Side-chain changes in a minibinder for a GlxA family regulator

A single tryptophan stood out among the aliphatic and charged residues of a largely helical site on the target, a GlxA family transcriptional regulator from Pseudomonas aeruginosa. The binder was a helical miniprotein of 72 residues. Every complex described here was a computed model, and every outcome a prediction rather than a measurement.

Target sequence: MARRYPQCRFIGQRSYLQADGLYTTGSLGGCFDALLEIIARERGDRFSQLCATHLLVADAQRLSPILPGRRNHRDESILALQDWIEANHAEPLGLERMAAQAGLALRTLKRRFGAATGLSPIRYLQQVRVDRAKKLLLATPLSIREIAYEVGYENVSFFVRLFRKEAGDTPSHWRGRVRGPER

Starting binder: SFVAILRALLRSDDPLEAYRRNAGELRQMRRDATRRRFEGGPHSRRAMEERHMVMRMLDLAIIVLQLRVAQQ

Predicted structure:
């Protein structure tokens, strides 16, 4: 009985699965196999496999740059800032906060970011947010307003205009074309 | 515990309300875990791996919410 419910309580974050009845003796990969088995028992094998597929996509996006053509350069400080922008895109990120994060004066940040990426830091953030919005449009039935908030915009009209500019279509229409009529 | 949270999300009768109620907190937890990305030094490899695992667990919880809503 105890072996079927591992003690999945990490000391700190690491102990999530060892405290609650799934006995883990292997790698962290074994912990995710156990989580996927729990999901399968509750919602079926097909649902669990969909979760696993989406997790692989999320992992690949975390390990791969969102805008790969914008990362083909050798400025290591700008690459690190790009990683940080991608991880924090939903927060209010202004130029001063980005400059502080990179350890650069504002003028230097603008110059080096533009030279490295071909984009201003703010335009880069906007493209990251639109990419994330596309994933929410495909994976959820959230309203356009809710998606705008999730990617860091309080002004929905601005988000819709930005999305149309970047994706060639409004968010609502884009969702309809890509997702199809049934889910 | 995380497993208890995951089971609650899997068993929710109203997936859209569960998403709306929980996704903000899960994303905040993920943001908190991410906050330390630039503080790591050469001695933080284990901490970075643990943080990566936590981010993956939080991603999985969010994915469960998203897919439950999509398949309603």
């Amino acid at each position: 009985m105890a072996r079927r419910y591992p003690q999945c309580r990490f000391i700190g974050q690491r102990s999530y699965l060892q405290a609650d009845g799934l006995y883990t003796t292997g790698s962290l990969g074994g912990c995710f196999d156990a989580l996927l088995e729990i999901i399968a028992r509750e919602r079926g094998d097909r649902f669990s496999q969909l979760c696993a597929t989406h997790l692989l996509v999320a992992d690949a996006q975390r390990l791969s740059p969102i805008l790969p053509g914008r990362r083909n350069h050798r400025d290591e400080s700008i690459l690190a800032l790009q990683d940080w922008i991608e991880a924090n895109h939903a927060e209010p990120l202004g130029l001063e906060r980005m400059a502080a994060q990179a350890g650069l004066a504002l003028r230097t940040l603008k110059r080096r970011f533009g030279a490295a990426t071909g984009l201003s830091p703010i335009r880069y953030l906007q493209q990251v947010r639109v990419d994330r919005a596309k994933k929410l449009l495909l994976a959820t039935p959230l309203s356009i307003r809710e998606i705008a908030y999730e990617v860091g915009y309080e002004n929905v009209s601005f988000f819709v205009r930005l999305f149309r500019k970047e994706a060639g279509d409004t968010p609502s229409h884009w969702r309809g074309r890509v997702r199809g009529p049934e889910r | 515990s995380f497993v208890a949270i995951l089971r609650a999300l899997l068993r929710s009768d109203d997936p859209l309300e569960a998403y709306r109620r929980n996704a903000g907190e899960l994303r905040q937890m993920r943001r908190d875990a991410t906050r330390r990305r630039f503080e790591g030094g050469p001695h933080s490899r284990r901490a970075m791996e643990e943080r990566h695992m936590v981010m993956r667990m939080l991603d999985l919880a969010i994915i469960v919410l998203q897919l439950r809503v999509a398949q309603q």

Each variant carried one change to the binder and was compared with the baseline, the best design up to that point.

1. M53Q replaced a methionine in binder helix 3 that packed against target L28. The change was predicted to be neutral. In a shifted pose, glutamine kept that contact and also reached target Q7 and F32, suggesting that a polar chain of similar length could fill the space. The baseline kept methionine.

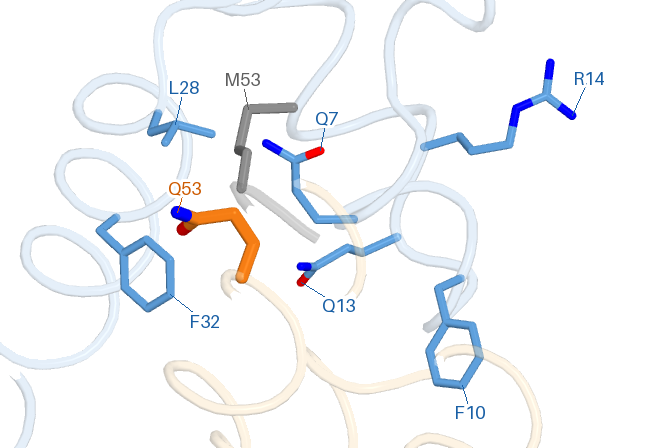
M53Q near target Q7, L28 and F32, with the old side chain gray, the new one orange and target residues blue. Here and below, any dashes link polar atoms that lie close in one sampled model; the discussion ignores those that don't recur across predictions.

2. H52Y exchanged a helix 3 histidine, which lay against target R62, for a larger ring. Predicted affinity was essentially unchanged. The binder moved and tyrosine met target Y23 instead, apparently trading one contact for another of similar worth. The change was not kept.

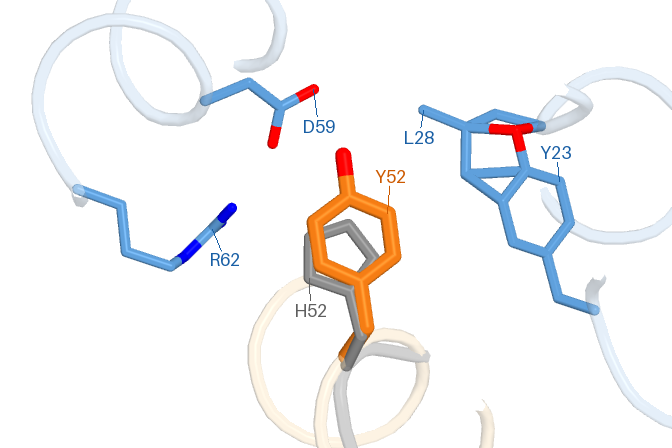
H52Y with target Y23 and R62, the old binder superposed on the new pose.

3. In helix 1, R11K altered an arginine that formed a salt bridge with target E42. Predicted binding was about as strong as before, and arginine stayed. Lysine still touched E42 in a shifted pose but made no salt bridge, so this ion pair probably contributed little.

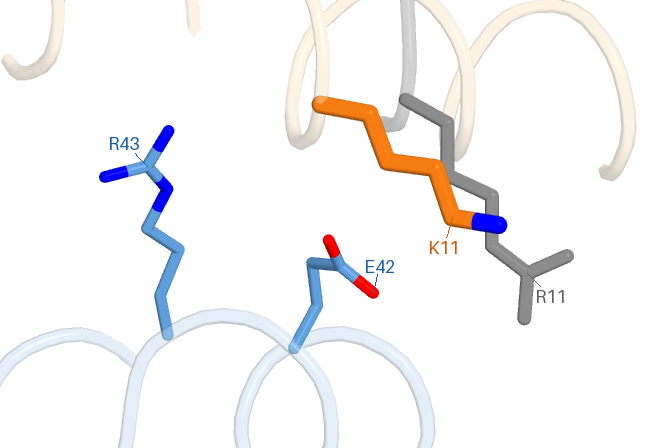
R11K beside target E42 and R43.

4. D59E lengthened the helix 3 aspartate that paired with target R62. This was expected neither to help nor to hurt. The pose shifted, and glutamate gave up the salt bridge to rest on target L55 and A58, packing that may have offset the loss. Aspartate was retained.

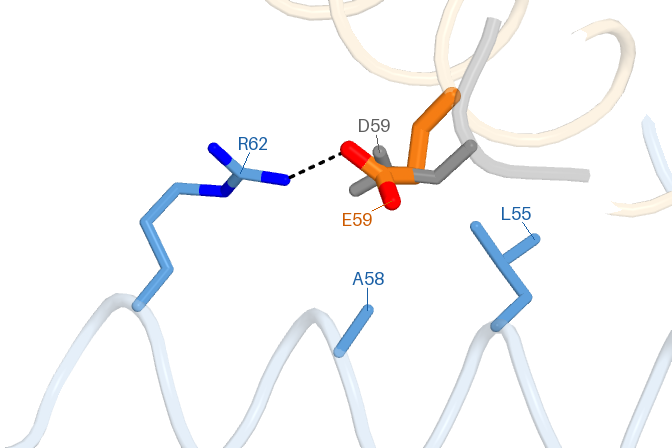
D59E among target L55, A58 and R62.

5. R68N shortened an arginine near the end of helix 3 that packed on target F47, close to the like charge of target R43. Predicted affinity decreased, and the change was discarded. Asparagine hydrogen-bonded to R43 but no longer reached F47, and the pose shifted. A long chain against the aromatic ring seemed to matter more than relief from charge repulsion.

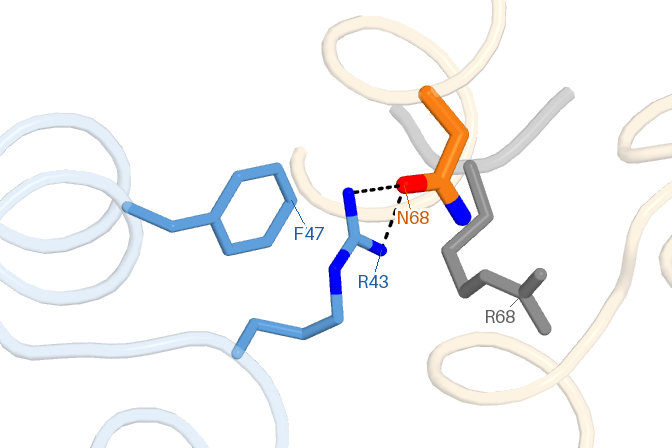
R68N with target R43 and F47.

6. L67N put an amide in place of a helix 3 leucine that contacted target F47, L50, C51 and H54. Predicted binding was stronger, and this variant became the baseline. Asparagine stayed against F47 and L50 and formed a hydrogen bond to H54, plausibly suiting a spot where nonpolar surface met a polar ring. The binder also resettled, bringing its R20 onto target E146 and its R27 onto target Y149, so the gain may not have been wholly local.

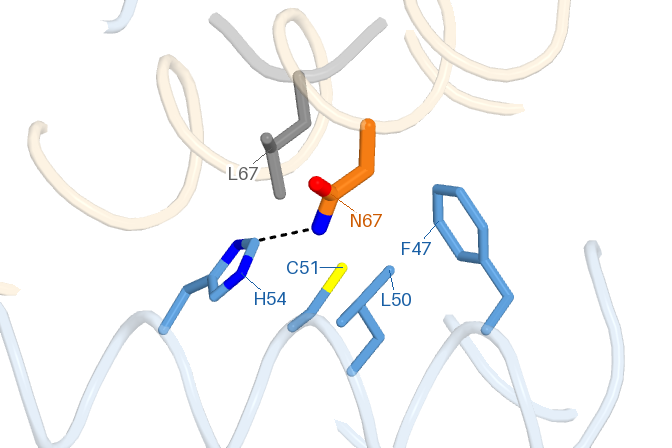
L67N among target F47, L50, C51 and H54.

7. R56F substituted an aromatic ring for the helix 3 arginine that packed on target F32 and formed a salt bridge with target D59. The change was predicted to be strongly deleterious and was dropped. Phenylalanine kept only the F32 contact, in a shifted pose. Leaving the target carboxylate without this polar partner was the likely cost.

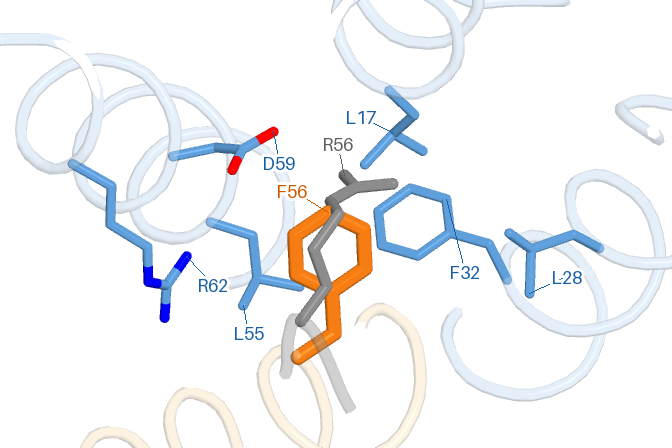
R56F near target F32, L55, D59 and R62.

8. R51Y replaced a helix 3 arginine that hydrogen-bonded to target N88 and the backbone of target A87. Predicted affinity increased, and the change joined L67N in the baseline. Tyrosine only grazed A87, so its own contacts did not explain the gain. The accompanying shift may have contributed: binder R31 recovered a salt bridge with target E91, although binder R30 lost its bridges to target E91 and E150.

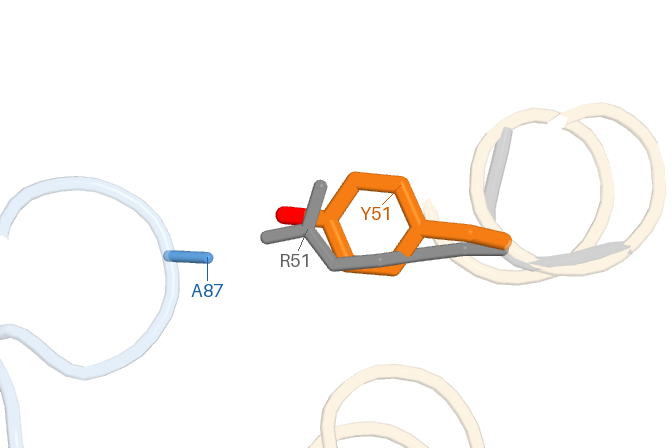
R51Y beside target A87, the old binder superposed on the new pose.

9. M53V placed a short, branched residue where the binder's methionine now touched target L17 and L28. The predicted effect was negligible, and methionine remained. Valine packed on target L28 and F32. Like glutamine, it preserved the L28 contact, which suggested a position tolerant of both size and polarity.

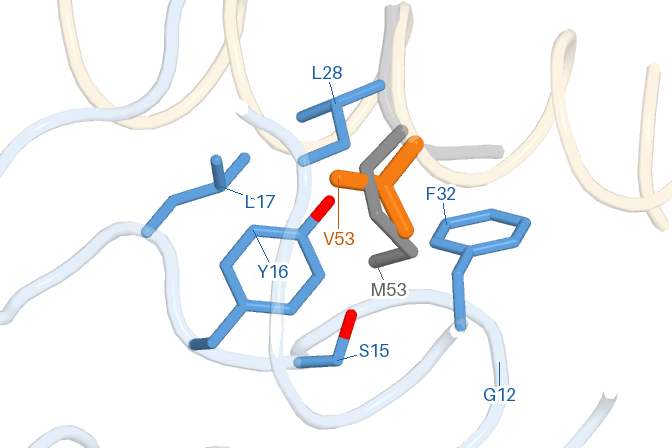
M53V with target L17, L28 and F32.

10. R56H altered the binder arginine that now lay against target F32, L55 and R62 while pairing with target D59. Predicted binding held steady, and the baseline stood. Histidine packed on target L28 and F32 and hydrogen-bonded to D59. A ring was therefore tolerated here, apparently provided that it could engage the carboxylate.

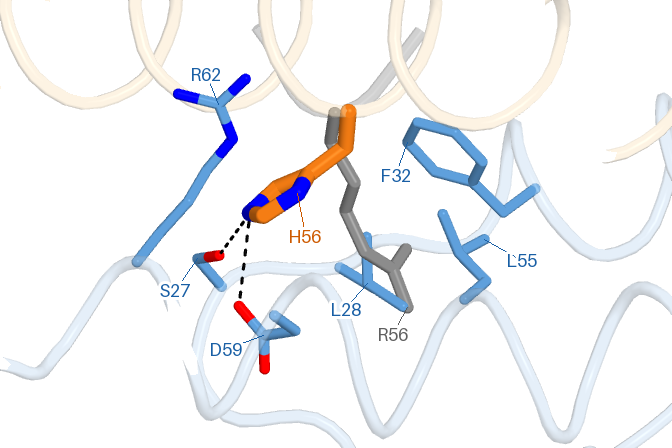
R56H among target L28, F32 and D59.

11. R68K exchanged one long cation for another at the binder position touching target R43 and F47. The change was predicted to be neutral and was not adopted. Lysine remained near the charge of R43 but, unlike asparagine, still reached F47, supporting the inference that this packing counted.

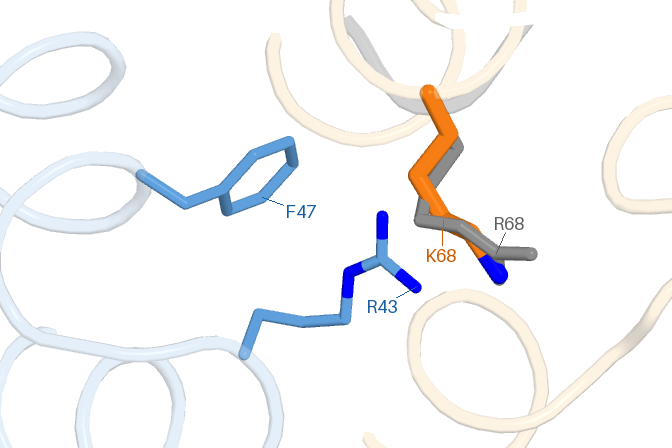
R68K beside target R43 and F47.

12. F38M removed the helix 2 phenyl ring that rested on target W84 and A87. Predicted affinity decreased sharply, so phenylalanine stayed. Methionine touched target W84 and R97, but the pose shifted and both it and binder T34 lost A87. A flexible chain was probably a poor substitute for a rigid ring against the tryptophan.

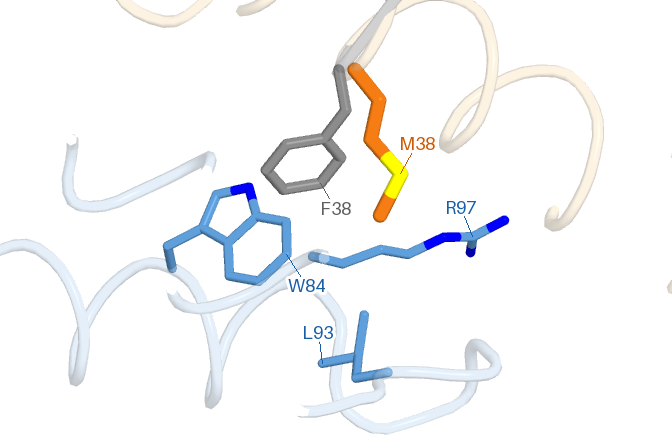
F38M with target W84, L93 and R97, the old binder superposed on the new pose.

13. R56K offered lysine in place of the binder arginine that bridged to target D59 and packed on target F32, L55 and R62. Predicted affinity scarcely moved, and arginine was kept. Lysine preserved the salt bridge and the F32 and L55 contacts. Every tolerated residue at this position had thus given D59 a polar partner.

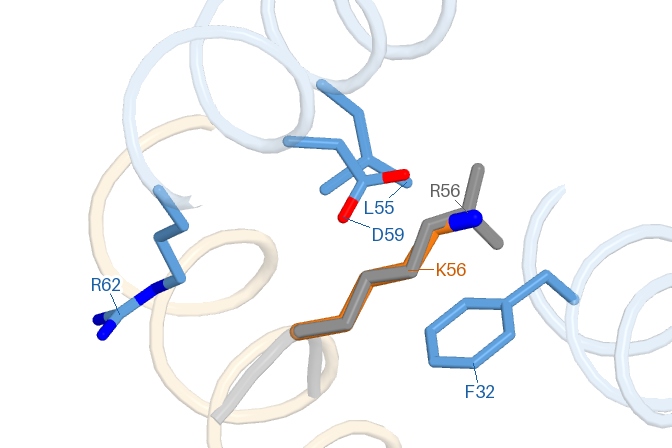
R56K among target F32, L55, D59 and R62.

14. In helix 2, R27F replaced an arginine that lay on target Y149 and formed a salt bridge with target E150. Predicted binding was much weaker, and the change was rejected. Phenylalanine left both partners and merely brushed target A90. The site appeared to need a long cation that could both cover the tyrosine and reach the glutamate.

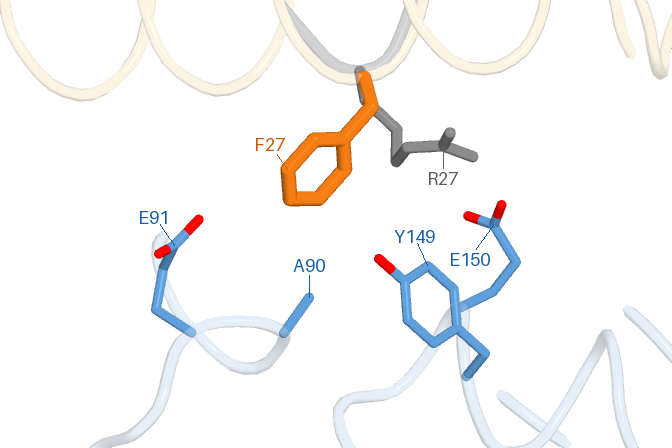
R27F near target A90, Y149 and E150.

15. M55K introduced a charge at a helix 3 methionine that made only glancing contact with target R62. It was expected to hurt binding and was not carried forward. Lysine hydrogen-bonded to the backbone of target A87 as the pose shifted. That bond apparently failed to repay the rearrangement, or perhaps the cost of placing a cation near R62.

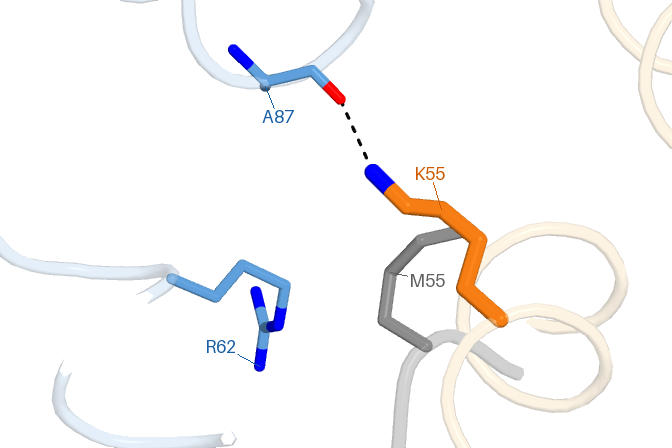
M55K with target R62 and A87.

16. T34A trimmed the helix 2 threonine that packed against target A87. This small change was predicted to be highly deleterious, and threonine was retained. Alanine touched target E91 instead. Lost packing on A87 may have contributed, although early variants had shed that contact without penalty, so the contacts did not account for the size of the effect.

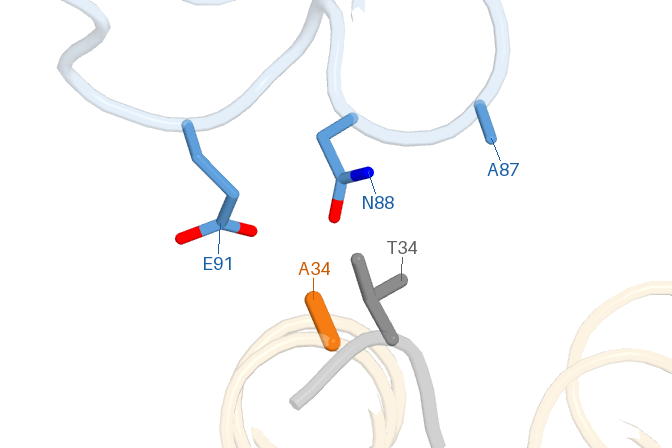
T34A beside target A87, N88 and E91.

17. M55L put a branched hydrocarbon at the binder methionine that skirted target R62. Predicted binding was neither stronger nor weaker, and the baseline was unchanged. Leucine packed against R62 more fully, to no evident benefit. Together with the lysine result, this suggested that an uncharged side chain suited the position.

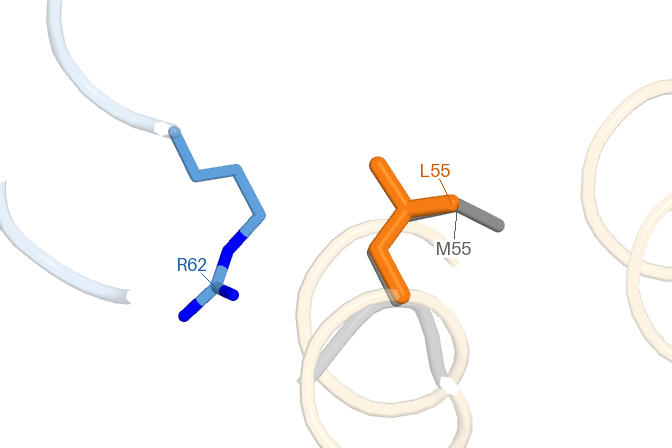
M55L next to target R62.

The best design carried L67N and R51Y. Its predicted binding was far stronger than that of the starting binder, and its interface was modelled with confidence.

Final binder: SFVAILRALLRSDDPLEAYRRNAGELRQMRRDATRRRFEGGPHSRRAMEEYHMVMRMLDLAIIVLQNRVAQQ

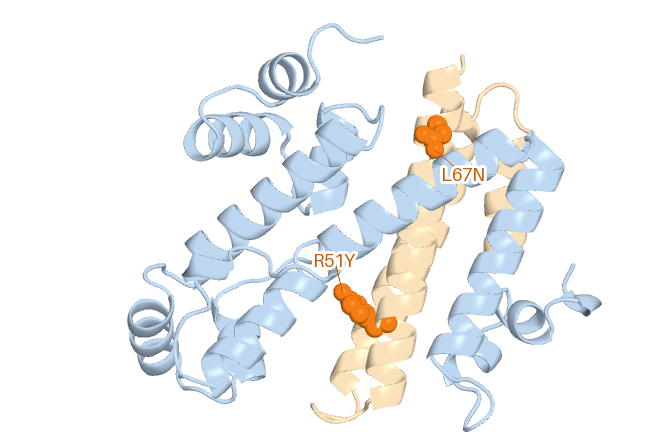
The final complex, with the target pale blue, the binder pale orange and the side chains that differ from the start shown as orange spheres.

For this target, the predictions favored a nonpolar core bordered by well-matched polar groups. Binder F2, L6, L10, M57, L60, I63 and V64, none of them varied, covered the surface formed by target F32, L35, I39 and L55. On helix 2, the models preferred an aromatic ring at 38 against target W84, threonine over alanine at 34 beside target A87, and a long cation at 27 for target Y149 and E150. On helix 3, they favored a hydrogen-bond donor or cation at 56 for target D59, an amide at 67 for target H54, and a chain at 68 long enough to reach target F47. Tyrosine was preferred to arginine at 51, for reasons that remained unclear.

Binder positions 11, 52, 53 and 59 tolerated the substitutions tried. The predictions argued against phenylalanine at 27 or 56, loss of the ring at 38, shortening at 34 or 68, and a positive charge at 55. A new hydrogen bond did not by itself ensure stronger predicted binding, particularly when existing packing was given up to make it.